Side-chain changes in a minibinder against a Fur family regulator

The binder covered a largely helical surface of a Fur family transcriptional regulator from Actinomycetota, where hydrophobic side chains lay among glutamates and other polar residues. Every structure and binding effect described here was computed rather than measured.

Target sequence: MKRVSPPKALRRKSSRESRLIEVINELEQFLSAQQIHKILNEQGSSIGLATIYRRLERLSQEGKVDALISPSGERLYRRCGQDSGHHHHLICRICGATQEFDLEAVEVVTSKIAKKHGYQDVSHNLEVFGVCASCQSSVTKSISKPKLR

Starting binder, 92 residues: MIEKIYRLIELLRKVGGQDVYYNFYVNALQRYAQNGEHRRAILGESNSRRAREIRRRFRRMLRRALGFLREYLPEENPEFQEMRRLIEEILQ

Predicted complex (target, then binder):
């Protein structure tokens, strides 16, 4: 009988999901599933990209992960901010760095519109994208569209 | 402790630039260092079940960061040596 010591401690499937949750709990940026997959691979996880994507989407549907679509059409994910309140995000389109904020004026206006038309169970999403100070100092391309004055 | 975390952030930014692995740790560390629940927890200003969980996650994240740095930086790199020392001091 051939005897070969198995490579170490083979982790269970729940251990792989635990690694994803660990990364998500520390995830302060909005990142793609591909970028999250790279982080997990660097940490030694063998979870496939398709599995990560499915799990992120499930967690998003359960309200345990924040998800949005970037202006380029890319699906991005981040740990939930404060307790699932009506918070919006200011996001760096280059590095995904994120600041949470409230915009009360939008809440007031959207509520008035919904009431006027008899809608119930209303929701909205608003995200603001830009370039953070750190990425501004890293950007060397000078060409920019003339700004509106 | 907090000043060591900010020094670690500074070094990670210097070495990593815009690299996604370095930025992941930079942004996570900022959450623990800035005013708030996580900072209070790692400073020991609460011993609730949640504060203990936050400390466990923080220590685990630091150990993963050290493993990452060992993989990507030469042992003799002076920035690596300082970052390793900072992490080890925080984990004590």

The binder faced this surface mainly with helices 2 and 4. Each round changed the best design so far, called the template, and was judged against it.

1. With Asn27Glu+Tyr72Phe, predicted binding weakened sharply. In the template, Asn27 on helix 2 had rested against the target's Glu28 and Gln29, and Tyr72 on helix 4 against its Glu42. The variant could not be placed reliably. A new negative charge beside target Glu28 may have been repelled, but the two changes were not tested separately.

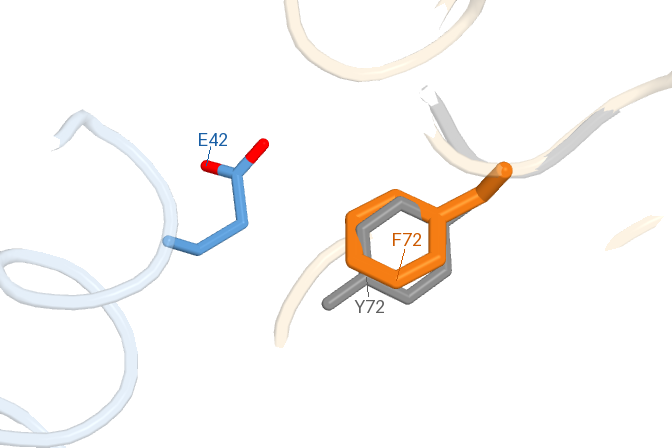
Tyr72Phe near target Glu42, overlaid on the template's pose, with the old side chain gray, the new one orange and target residues blue. Each close-up shows one of several predicted models, with close polar atoms joined by dashes; the discussion ignores those that don't recur across predictions.

2. For the Phe68Trp variant, binding was expected to be weaker than the template's. Phe68 on helix 4 had leaned on target Glu42. Tryptophan's larger ring may have fitted poorly there, though no dependable model of the complex emerged to show it.

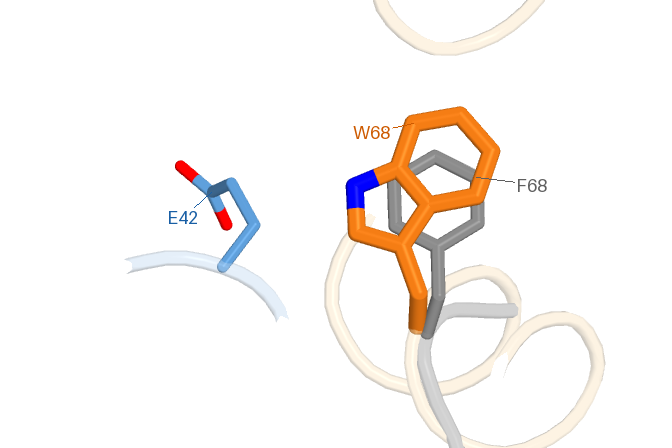
Phe68Trp beside target Glu42.

3. Ala28Arg amounted to a major downgrade in predicted binding. This helix 2 alanine had only grazed the target's Glu26 and Glu28. Arginine might seem a natural partner for them, yet the variant's placement was uncertain, perhaps because the site lacked room for a long side chain.

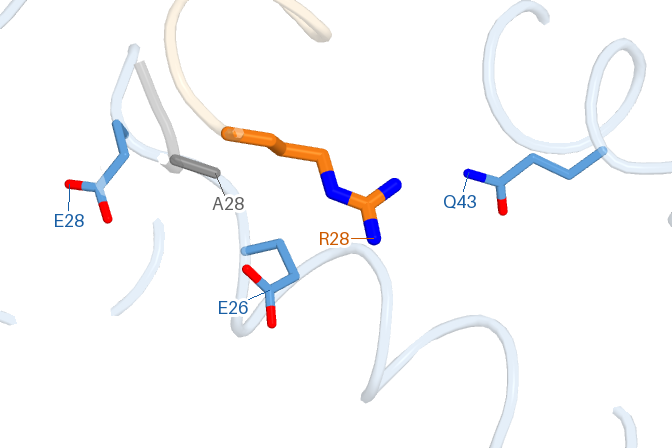
Ala28Arg with target Glu26, Glu28 and Gln43.

4. All told, the Gly17Arg variant was predicted to bind about as well as the template. The loop glycine had made no lasting contact, and arginine merely brushed target Ser138, apparently adding little. The change was not kept.

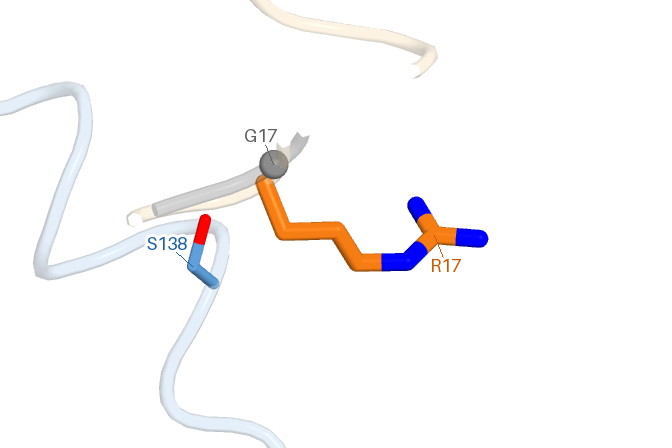
Gly17Arg near target Ser138.

5. With Asn23Gln+Tyr32Phe, modelled binding fell steeply. On helix 2, Asn23 had lightly touched the target's Gln29 and Cys95, while Tyr32 had lain against its Glu26 and hydrogen-bonded to it. The variant had no trustworthy bound arrangement. Phenylalanine lacks the hydroxyl for that bond, a plausible cost, although the longer glutamine may also have mattered.

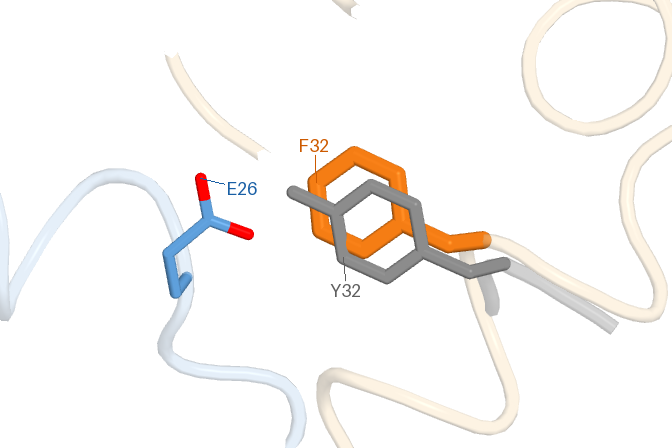
Tyr32Phe beside target Glu26.

6. For the Phe24Met variant, expected binding was far weaker than the template's. Phe24 on helix 2 had nestled among the target's Val23, Glu26, Leu27 and Ile39. The variant could not be positioned with confidence, suggesting that flexible methionine was a poor substitute for a broad, rigid ring on this mostly hydrophobic patch.

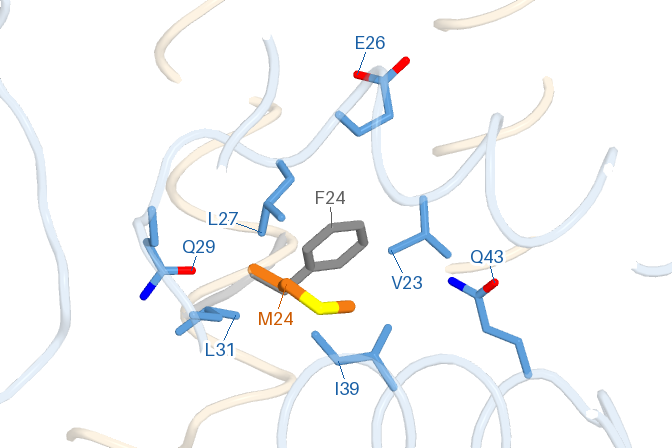
Phe24Met overlaid among target Val23, Glu26, Leu27 and Ile39.

7. Glu71Arg counted as an upgrade to predicted binding. Glu71 on helix 4 had lacked a steady partner, whereas arginine hydrogen-bonded to the backbone of target Glu42. A positive charge probably also suited this acidic neighborhood. Elsewhere, the binder's Asn27 traded packing for a hydrogen bond with target Gln29, and its Arg31 gained a salt bridge to target Glu26. At target Glu42, binder Tyr72 added a hydrogen bond while Tyr21 lost its packing. This variant became the template.

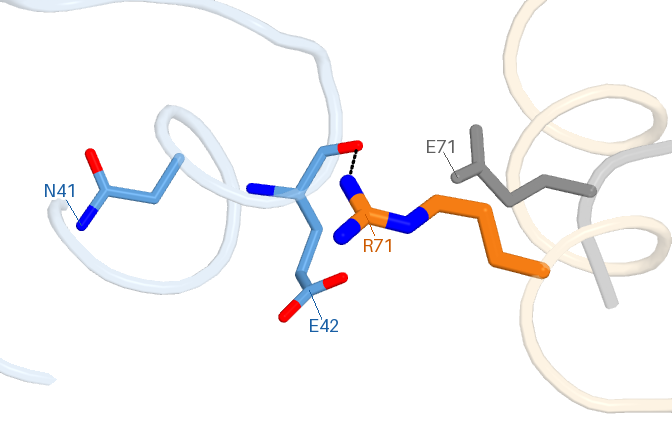
Glu71Arg with target Asn41 and Glu42.

8. Taken together, Phe24Leu+Arg60His gave much weaker computed binding. The changes removed the ring from the hydrophobic patch and the helix 4 arginine that had formed a salt bridge with target Glu22. No reliable complex resulted. Leucine is smaller than phenylalanine, and histidine is short and mostly neutral, so either could have contributed.

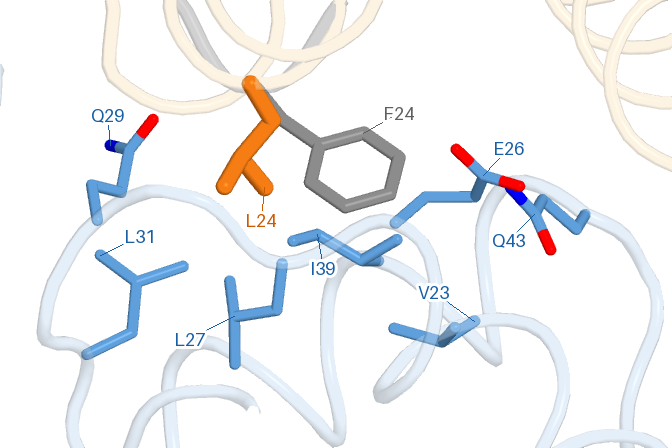
Phe24Leu overlaid among target Val23, Glu26, Leu27 and Ile39.

9. With Arg31Glu, predicted binding dropped greatly. Arg31 on helix 2 had formed salt bridges with the target's Glu26 and Glu28 and a hydrogen bond to its Asn25 backbone, despite lying near its Arg79. The variant's pose was unresolved, but reversing the charge probably turned attraction to those glutamates into repulsion.

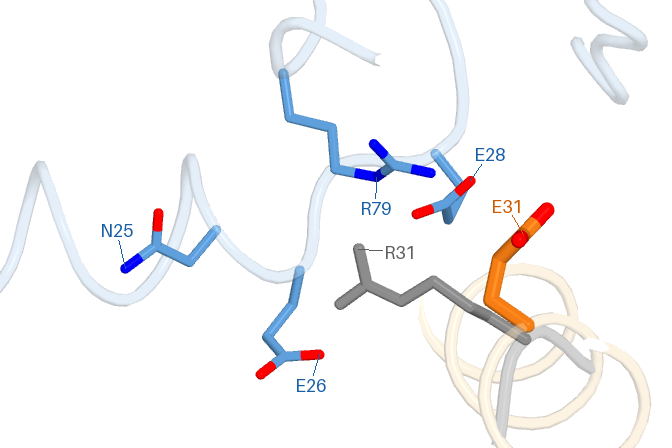
Arg31Glu overlaid near target Asn25, Glu26, Glu28 and Arg79.

10. For the Arg57Gly+Tyr72Lys variant, binding was expected to be stronger than the template's. On helix 4, position 57 gave up a salt bridge to target Glu26 for a glancing touch. Position 72 lost its hydrogen bond and packing with target Glu42, and lysine found no steady partner. Binder Tyr21 regained contact with that glutamate, and binder Asn27 returned from hydrogen bonding to packing against target Gln29. These contacts did not readily explain the gain. Both changes were carried forward.

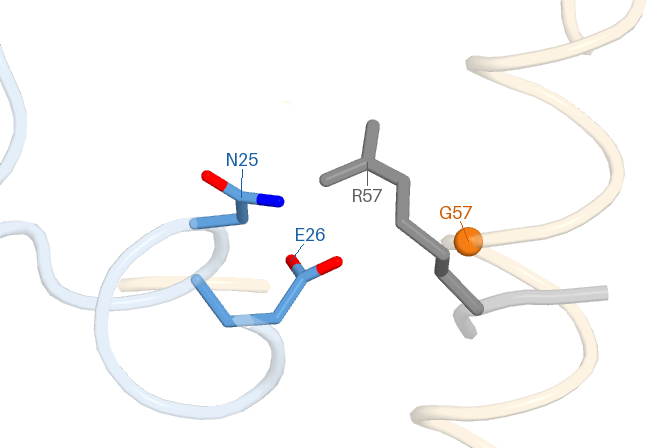
Arg57Gly near target Asn25 and Glu26.

11. Gln18Tyr+Phe68Tyr was roughly neutral for predicted binding. In the binder's loop, Gln18 had touched target Cys135 and hydrogen-bonded to Ser138; tyrosine instead lay against the target's Ile94, Cys95 and Cys135. Broader packing may have offset the lost bond. Binder Tyr68 kept the contact with target Glu42, to which Lys72 gained a salt bridge. Neither change was retained.

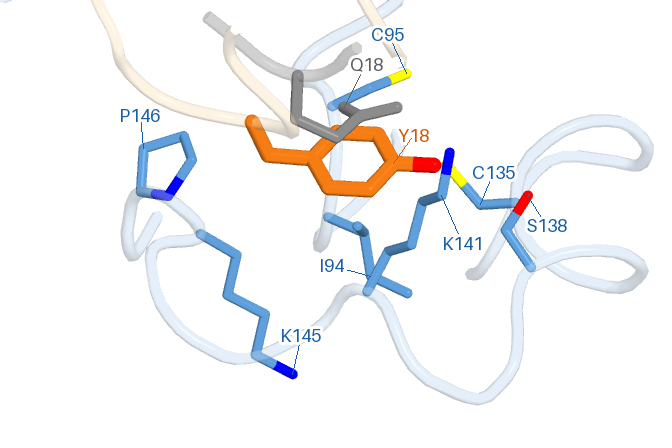
Gln18Tyr with target Ile94, Cys95, Cys135 and Ser138.

12. All told, the Arg71Leu variant was predicted to bind far more weakly. Arg71 had held target Glu42 through a salt bridge and a hydrogen bond to its backbone. Leucine could only rest against it, and the binder shifted, losing packing at its own Tyr21 and Asn27. The polar links had probably helped to set the pose.

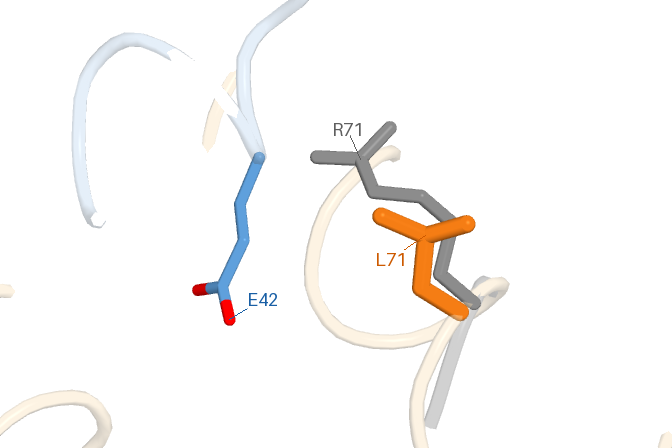
Arg71Leu beside target Glu42, with the two binders overlaid.

13. With Tyr21Thr, predicted binding improved. Tyr21 on helix 2 had spanned the target's Lys38, Ile39 and Glu42. Threonine kept the latter two contacts and hydrogen-bonded to Glu42. Its smaller size may have let its neighbors approach: binder Asp19 gained a salt bridge to target Lys38, and binder Val20 reached target Gln35. These gains apparently outweighed two costs at target Glu42, where Asp19 brought a like charge close and binder Arg71 lost its salt bridge. The change joined the template.

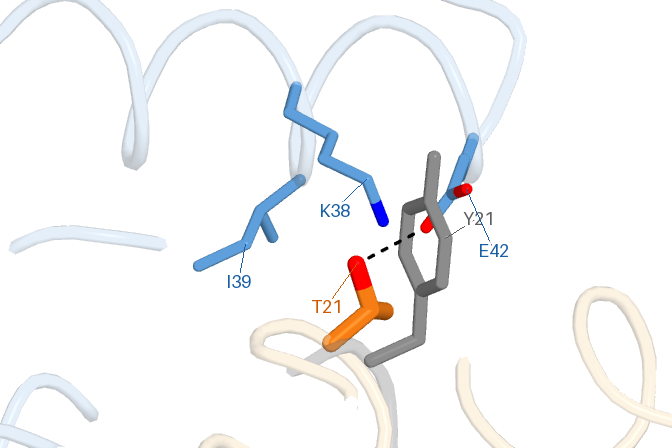
Tyr21Thr with target Lys38, Ile39 and Glu42.

14. For the Arg64Leu variant, expected binding was on par with the template's. Arg64 on helix 4 had paired with target Glu22 but also pressed against the like-charged target Arg19. Leucine touched target Gln43 instead. Losing an attraction and a repulsion together may have evened out, and the template kept arginine.

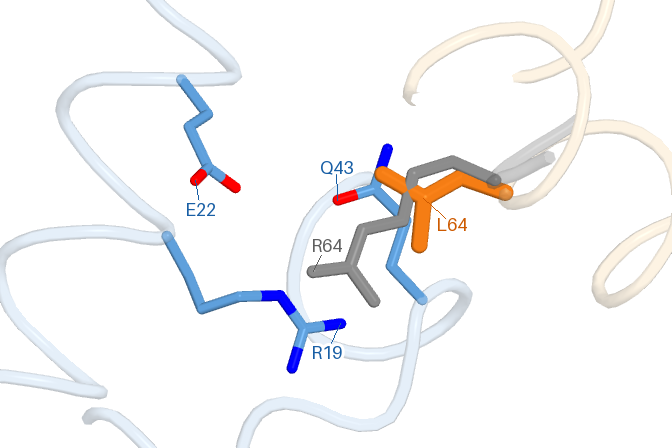
Arg64Leu with target Arg19, Glu22 and Gln43.

15. Phe24Lys amounted to a severe downgrade in modelled binding. The binder adopted a different pose, with Lys24 touching target Gly63 and forming a salt bridge to target Asp66. The hydrophobic patch that had held the ring was probably a poor home for a charged side chain.

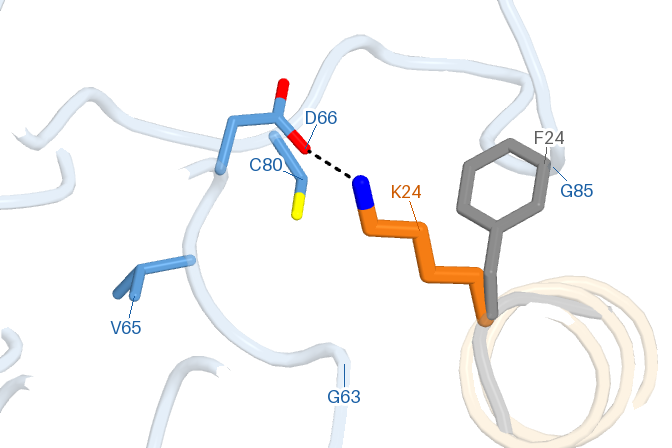
Phe24Lys with target Gly63, Val65 and Asp66, with the two binders overlaid.

The best design overall came from round 13. It carried Tyr21Thr+Arg57Gly+Glu71Arg+Tyr72Lys, had a confidently modelled interface, and was predicted to bind far better than the start.

Final binder sequence: MIEKIYRLIELLRKVGGQDVTYNFYVNALQRYAQNGEHRRAILGESNSRRAREIRRGFRRMLRRALGFLRRKLPEENPEFQEMRRLIEEILQ

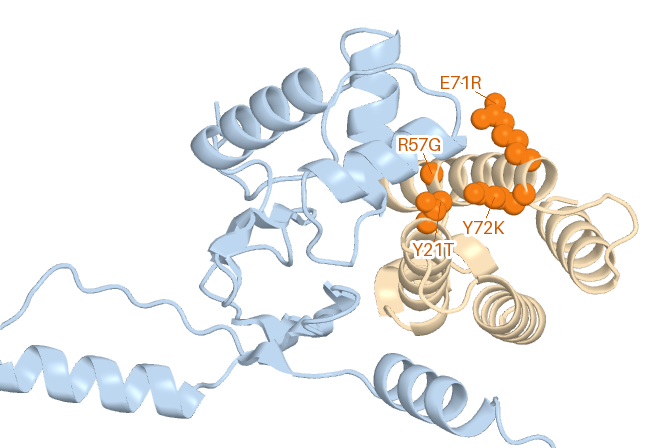
The whole final complex, with the target pale blue, the binder pale orange and side chains that differ from the start as orange spheres.

For this target, the predictions favored an aromatic anchor surrounded by polar partners for its glutamates. On binder helix 2, that meant Phe24 on the hydrophobic patch, positive Arg31 at target Glu26 and Glu28, a small residue at position 28 and compact, hydrogen-bonding threonine at 21. Helix 4 did best with Arg71 at target Glu42, which binder Phe68 and Lys72 also contacted in the final model. Binder Tyr32 and Arg60 looked worth keeping, though neither was changed alone, while positions 17, 18 and 64 tolerated the replacements tried. The predictions argued against giving up the binder's ring at 24, adding a long side chain at 28 or tryptophan at 68, and placing an acid at 31 or leucine at 71.